Changing a minibinder against a Pseudomonadaceae phage tail assembly protein

The binder covers a mostly helical surface of its target, a phage tail assembly protein from Pseudomonadaceae. Nonpolar side chains form a patch there, bordered on one side by acidic residues.

Target sequence: MTEHSSKRWEGLSITGELQMGVYYSGLRHKTFTLRVPVAGDLVAAQELHPGAPFQMIMLEVYRRQLLSLGEIPTEAITTELLLGDLTESDLAIIADADAELEKKLAPPSAATPTGDESNTPSSATATG

Starting binder sequence: SSPIDVRKLTPEERRIYETLQRLIEFINSKPWYEHKRAEVEEALREIEEARRKLKAGGLRTPDVRKVYTRLSILRGYARHILSLLRARDAAQ

In silico complex, binder last:
Amino acid sequence: MTEHSSKRWEGLSITGELQMGVYYSGLRHKTFTLRVPVAGDLVAAQELHPGAPFQMIMLEVYRRQLLSLGEIPTEAITTELLLGDLTESDLAIIADADAELEKKLAPPSAATPTGDESNTPSSATATG
Amino acid sequence: SSPIDVRKLTPEERRIYETLQRLIEFINSKPWYEHKRAEVEEALREIEEARRKLKAGGLRTPDVRKVYTRLSILRGYARHILSLLRARDAAQ
């Protein structure tokens, strides 16, 4: 259940620290490791909760990306636990870590297509 | 999640909050595969500008932090959608 985290995500994760942390079994747990998201994360989250607000979908995506949160057993890191205990600041910390991980893994500047198709100027706003 | 008290937002912060609500409705209006790539790219630019403005103001109140957090999560969602659209476009 956690064996895939030690080799599979080497170099594809980021470690961070929550401000308040999540209470579990008498302790507040703050240190987390977050893996890079994969296409299946969003798809799986949407299948679990079709029509759910994007915050719920992304919380499920983040739960899937969490390789660890303190000493909480992986099976106990559930969306329910996170919904009940993540503060707004801690959720922002996770979201920022996710963005930072994507930036860190931007390899040889995944080349945006050349801008050769932008020759047609958007019409300037016609202002009178 | 505690509600945002719009009375405690400045006029500029309230405008950003209204932008967030419009963008949430836009993103949720259709399945990801029905969005145009350019429209998602524009939404991402608006989200990043909004985040930058709130950060420049220091995220001074809990209400502003809540708006910032929602913008940050929406950014992640929109980037997932964009990634899927790019993969689909590249496959054709």

The 92-residue minibinder meets this surface mainly through its third helix. All structures and binding changes here are computed predictions, not laboratory observations. Each step alters the template, meaning the best design so far, and is judged against it. Residues belong to the binder unless identified as the target's.

Step 1. With Tyr77 to Ile installed, the design is predicted to be an inferior binder. From helix 3, the tyrosine lies against target Leu42, Phe54, Ile57 and Met58 and hydrogen bonds to target Gln46. Isoleucine reaches only the target's Phe54 and Met58. The likely cost is the loss of a long side chain with a polar tip, and the template keeps Tyr77.

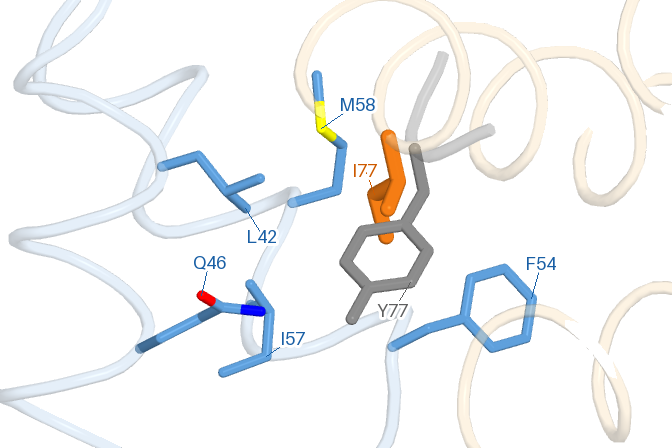
Tyr77 to Ile, with the old side chain in gray, the new one in orange, and target Leu42, Gln46, Phe54, Ile57 and Met58 in blue. These views use one predicted model apiece and draw its polar contacts as dashes; only those that persist from model to model count as bonds in the text.

Step 2. Arg75 to Gln has essentially no effect on predicted binding. Either side chain on helix 3 only grazes target Ala99, so the positive charge seems to contribute little in this template. Nearby, Tyr68 gains a contact with target Asp96 without evident benefit. Arg75 stays.

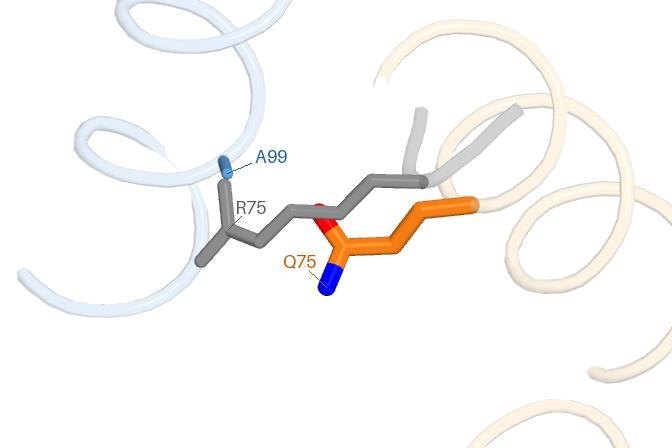
Arg75 to Gln, beside target Ala99.

Step 3. With Tyr77 to Val in place, the modelled binder appears to underperform the template by a wide margin. Like isoleucine, valine retains target Phe54 and Met58 but gives up target Leu42, Ile57 and Gln46. The contacts alone do not explain why valine fares worse, though its smaller size may leave more empty space. Tyr77 is retained.

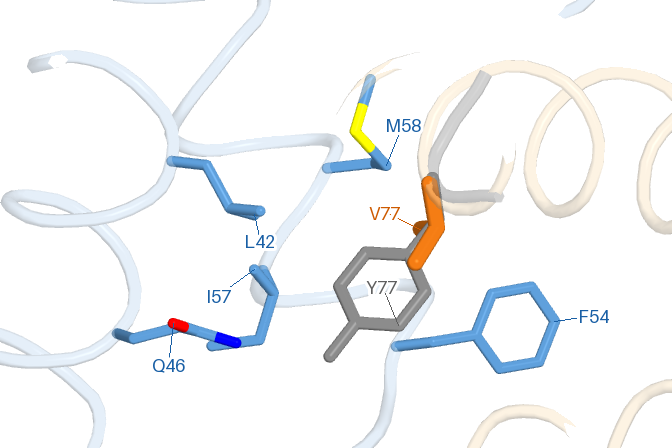
Tyr77 to Val, among target Leu42, Gln46, Phe54, Ile57 and Met58.

Step 4. Should Leu74 to Asp be adopted, the target is expected to be held more weakly. This helix 3 position touches target Phe54 before and after, and Ile27 now meets the same ring. Contact alone is evidently not enough: a carboxylate beside a nonpolar ring probably sheds water without finding a polar partner in return. The template keeps Leu74.

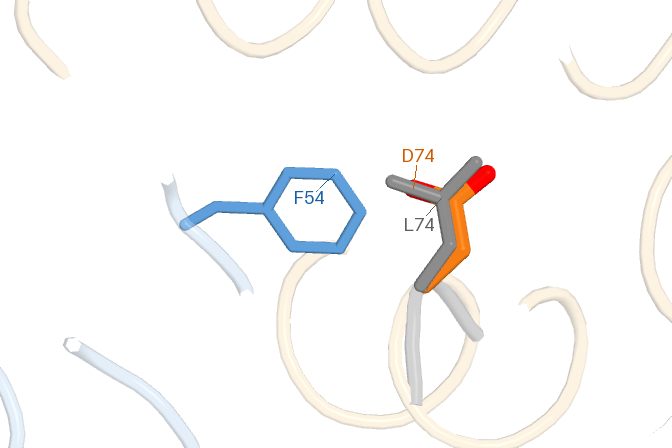
Leu74 to Asp, next to target Phe54.

Step 5. The His80 to Lys mutant looks like a wash in the predictions. Histidine, late in helix 3, rests on target Pro37, Leu42 and Met58. Lysine trades target Leu42 for Val61, keeps the other two, and forms a salt bridge with target Asp98. Its long hydrocarbon stem and charged tip plausibly make up for the missing ring. His80 stays.

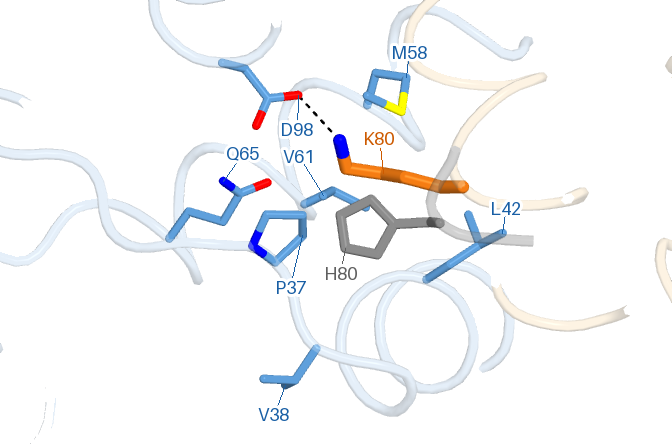
His80 to Lys, with target Pro37, Leu42, Met58, Val61 and Asp98.

Step 6. One would expect the His80 to Tyr variant to bind the target more weakly than the template does. Tyrosine touches target Pro37, Ala39, Leu42 and Val61 and hydrogen bonds to the backbone of target Val38 and Leu42, but it loses target Met58. That contact, which histidine and lysine share, may matter more than the additions. The change is dropped.

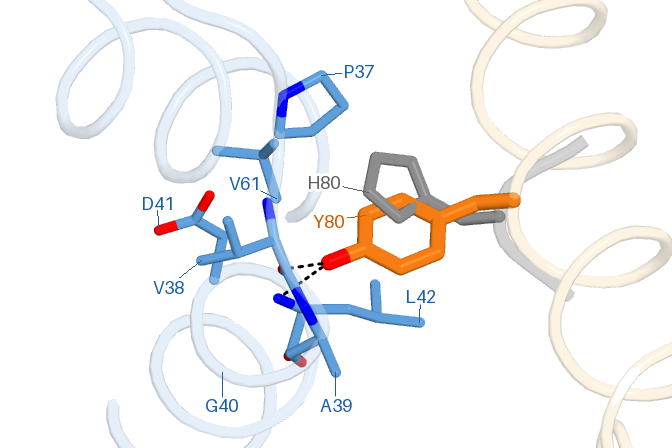
His80 to Tyr, with target Pro37, Val38, Ala39, Leu42 and Val61.

Step 7. With Arg79 to Asn installed, the design is predicted to be an equivalent binder. The salt bridge from helix 3 to target Glu102 dwindles to a glancing contact, while Leu84 picks up target Val43. Salt bridges at an interface's edge often yield little because water competes for both charges, which may be the case here. Arg79 remains.

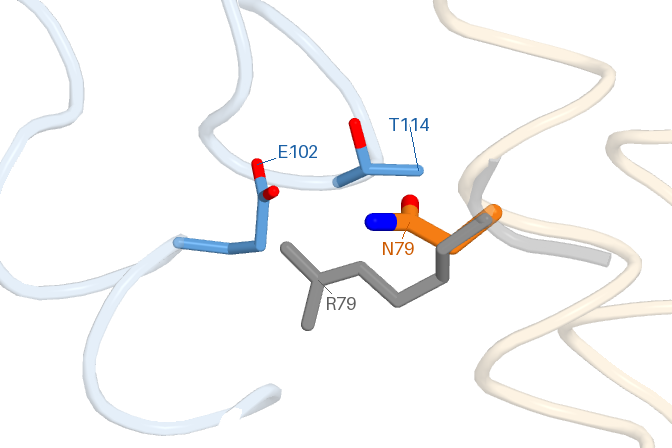
Arg79 to Asn, with target Glu102 and Thr114.

Step 8. Asn28 to Gln improves predicted binding. From helix 1, asparagine scarcely reaches target Phe54. Glutamine, one methylene longer, lies against that residue and hydrogen bonds to its backbone. The added reach seems to outweigh the loss of a hydrogen bond between Thr69 and the backbone of target Glu88. Gln28 enters the template.

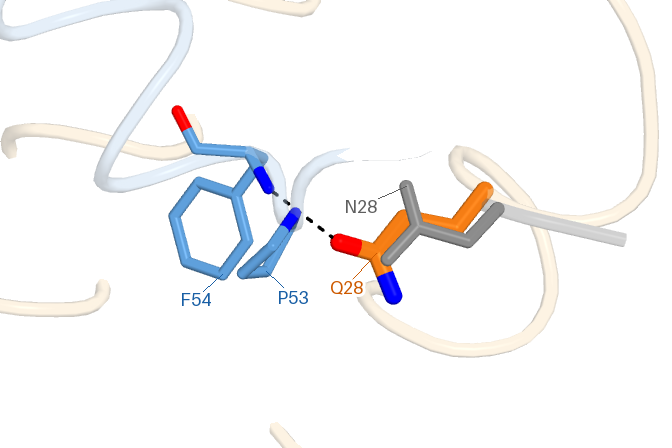
Asn28 to Gln, beside target Pro53 and Phe54.

Step 9. With Gly76 to Ile in place, the modelled binder falls far short of the template. Glycine, lacking a side chain, just brushes target Met58. Isoleucine presses into target Met58, Tyr62, Ala95 and Asp98, and His80 loses its own contact with that methionine. The added bulk probably wedges helix 3 away from a surface it needs to approach closely. Gly76 is kept.

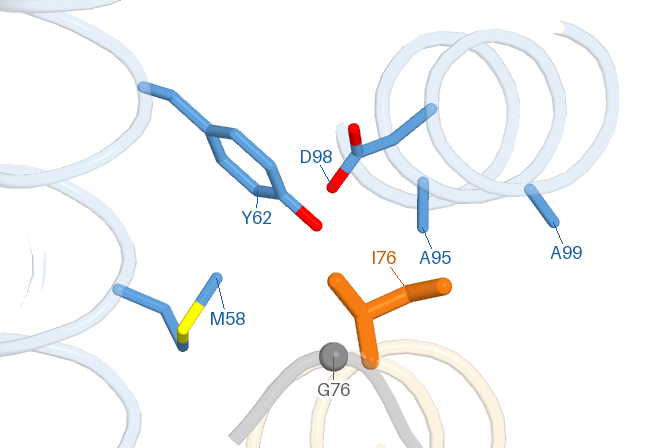
Gly76 to Ile, facing target Met58, Tyr62, Ala95, Asp98 and Ala99.

Step 10. Should His80 to Val be adopted, the target is predicted to be held more weakly. Valine still meets target Pro37 and Leu42 but not target Met58, and a new contact between Ile73 and target Gln55 does not compensate. Both unfavorable replacements of His80 lose the methionine, which strengthens the inference that reaching it matters. His80 stays.

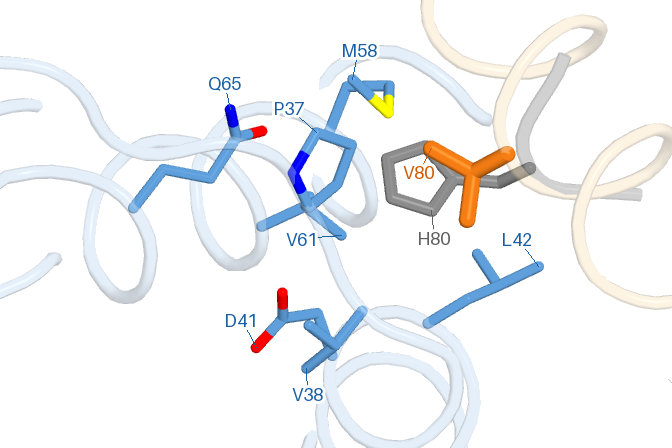
His80 to Val, with target Pro37, Leu42, Met58 and Val61.

Step 11. The double mutant carrying Lys55 to Pro and Ile73 to Val looks like an improvement in computed binding. Binder position 55, in helix 2, has no lasting contact with the target in either form. On helix 3, the smaller valine keeps isoleucine's contacts with target Phe54, Met58 and Leu91. Meanwhile Thr69 settles against target Leu91, and Ser72 gains a hydrogen bond to target Asp96. Valine may let the helix seat better, or proline may adjust the binder's fold, but their effects cannot be separated. Both are carried forward.

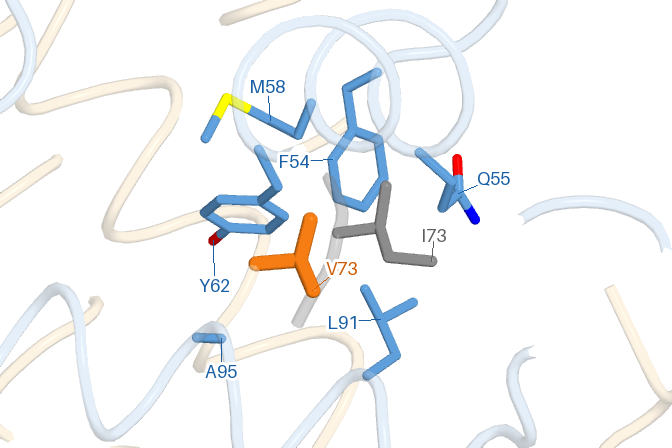
Ile73 to Val, among target Phe54, Gln55, Met58, Tyr62, Leu91 and Ala95.

Step 12. One would expect the Tyr68 to Asn variant to bind about as tightly as the template. Tyrosine leans on target Asp96 and hydrogen bonds to it, whereas asparagine makes no persistent contact. The interaction seems dispensable, perhaps because that aspartate has other partners, such as Ser72. The template keeps Tyr68.

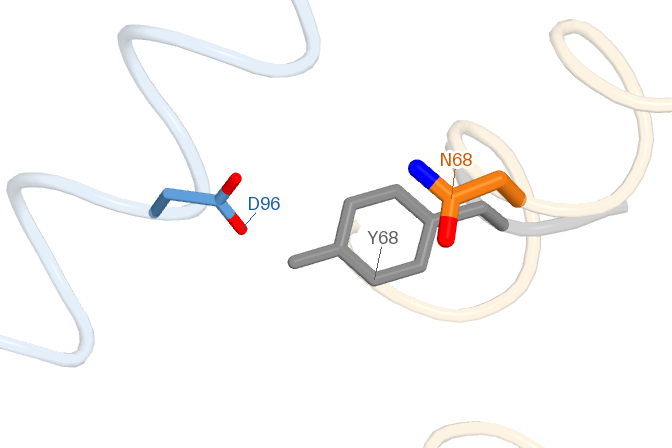
Tyr68 to Asn, near target Asp96.

Step 13. With Thr69 to Ala installed, the design is predicted to be a superior binder. Threonine sits against target Leu91 and Ala92, while alanine only skims target Glu88 and Ala92. Contacts shift elsewhere too: Gln28 gains target Pro53, and the loop residue Trp32 meets target Val43 and hydrogen bonds through its backbone to target Gln46. Tyr68 releases target Asp96, and Arg75 releases target Ala99. Removing threonine, whose side chain branches next to the backbone, may steady helix 3 or let the binder settle differently. Ala69 joins the template.

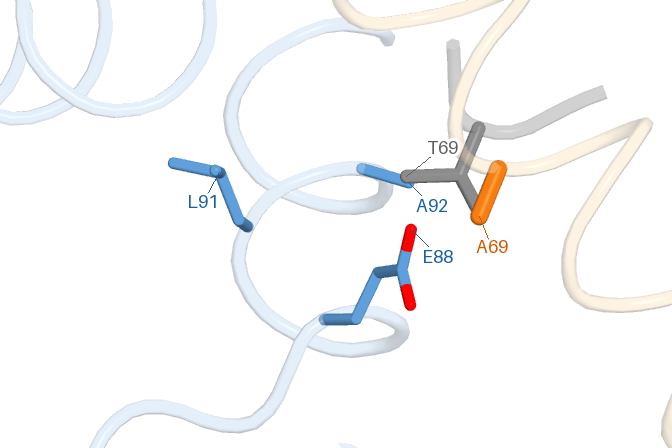
Thr69 to Ala, with target Glu88, Leu91 and Ala92.

Step 14. Val73 to Glu greatly weakens predicted binding. Valine nestles among target Phe54, Met58, Leu91 and Ala92, of which glutamate keeps only the phenylalanine and leucine. Trp32 also loses target Val43 and Gln46, although Lys66 gains target Glu88 and Tyr68 gains target Ala92. Burying a charge in this nonpolar patch is the likely penalty. Val73 stays.

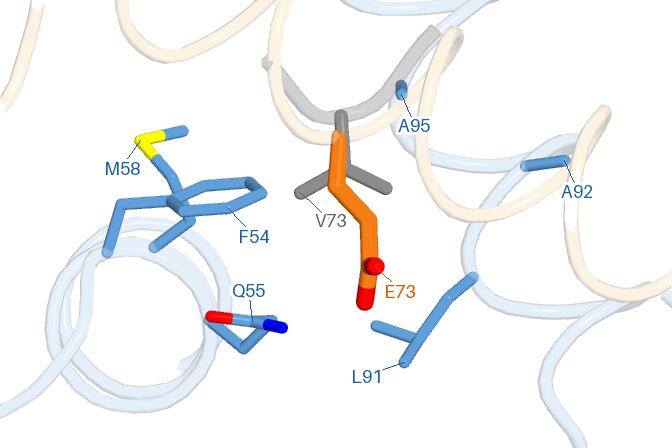
Val73 to Glu, among target Phe54, Met58, Leu91 and Ala92.

Step 15. With Tyr77 to Glu in place, the modelled binder appears to match the template. Glutamate loses much of the ring's packing but still touches target Met58 and hydrogen bonds to target Gln46, while Arg70 gains target Phe54. Isoleucine and valine both lack that hydrogen bond, so polar reach may matter more here than a greasy surface, though those two are judged on an earlier template. Tyr77 remains.

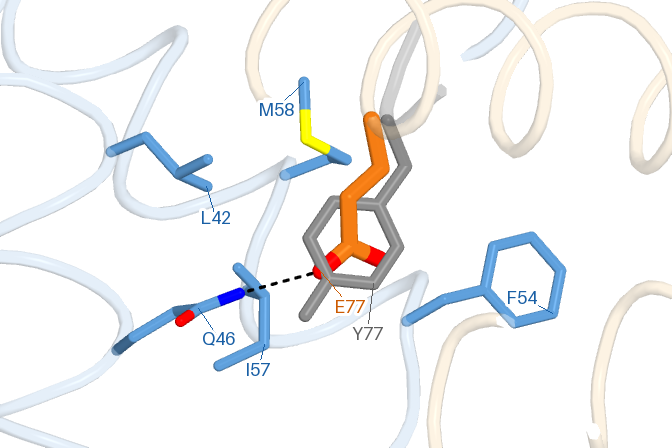
Tyr77 to Glu, with target Leu42, Gln46, Phe54, Ile57 and Met58.

Step 16. Should Ala69 to Tyr be adopted, the target is expected to be held about equally tightly. The ring spreads over target Glu88, Ser89 and Ala92, making more contact than alanine to no clear advantage. Since a large residue fits, small size alone is unlikely to explain alanine's edge over threonine. Ala69 is kept.

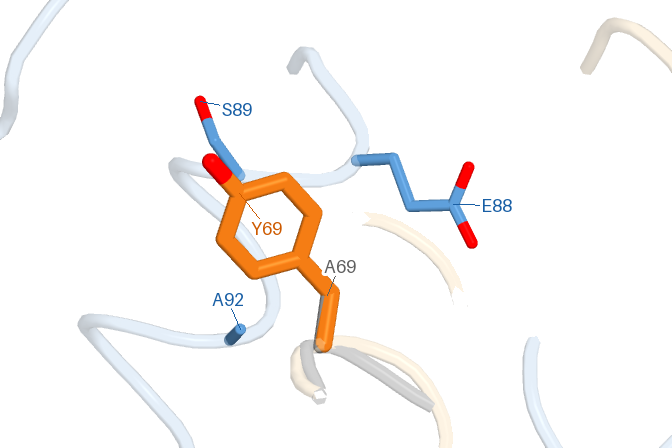
Ala69 to Tyr, beside target Glu88, Ser89 and Ala92.

Step 17. The Ala69 to Arg mutant looks like an even trade in the predictions. Arginine lies along target Ser89 and Ala92 without forming a salt bridge, and Arg70 loses its packing against target Glu88. Alanine, tyrosine and arginine all lack threonine's branch next to the backbone, which may be why they serve similarly. The template is unchanged.

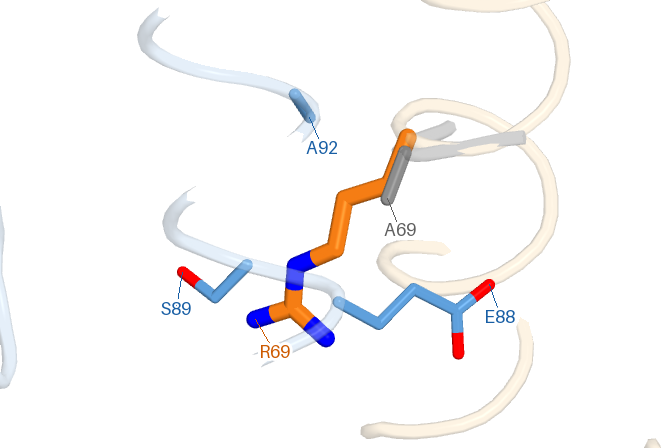
Ala69 to Arg, beside target Glu88, Ser89 and Ala92.

Step 18. One would expect the variant combining Val73 to Thr and Leu74 to Ile to bind about as tightly as the template. Threonine, shaped like valine, keeps target Phe54, Met58 and Leu91 but loses target Ala92. Isoleucine preserves leucine's contact with target Phe54. Arg70 gains that ring, while Gln28 stops packing against it and target Pro53. Uncharged replacements of similar size seem tolerated, at least as a pair. Neither is carried forward.

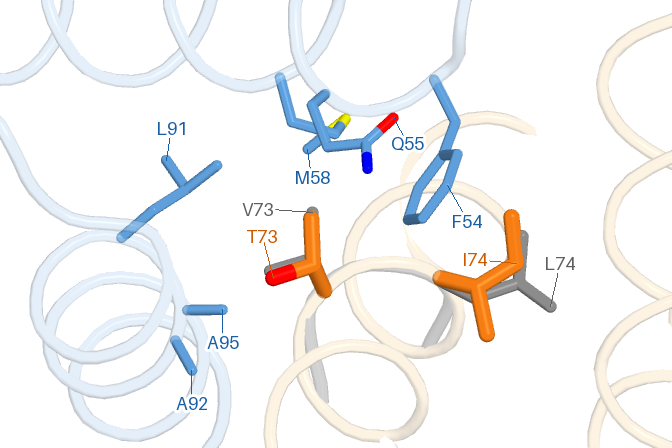
Val73 to Thr and Leu74 to Ile, with target Phe54, Met58, Leu91 and Ala92.

The best design overall is the template from step 13, carrying Asn28 to Gln, Lys55 to Pro, Thr69 to Ala and Ile73 to Val. It is predicted to bind far better than the starting design, and its interface is modelled with confidence.

Final binder sequence: SSPIDVRKLTPEERRIYETLQRLIEFIQSKPWYEHKRAEVEEALREIEEARRKLPAGGLRTPDVRKVYARLSVLRGYARHILSLLRARDAAQ

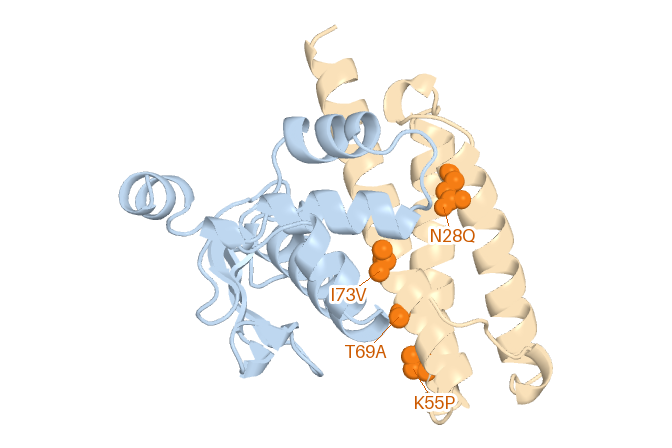
The whole final complex, with the target in pale blue, the binder in pale orange and the side chains that differ from the start as orange spheres.

Against this target, the predictions favor a helix fitted closely over the nonpolar patch around target Phe54, Met58 and Leu91. On the binder, that means a compact, uncharged residue at 73, a nonpolar one at 74, and glycine rather than a bulky residue at 76. They also favor reach at three binder positions: glutamine at 28 to bond with the backbone of target Phe54, tyrosine or glutamate at 77 to bond with target Gln46, and histidine or lysine at 80 to touch target Met58.

Along the target's acidic border the predictions are more permissive. Binder positions 68, 75 and 79 each accept a neutral amide, and position 69 does about equally well with alanine, tyrosine or arginine. What they disfavor is threonine at 69, negative charge at 73 or 74, bulk at 76, short branched side chains at 77 or 80, and tyrosine at 80, even where such a change adds contacts.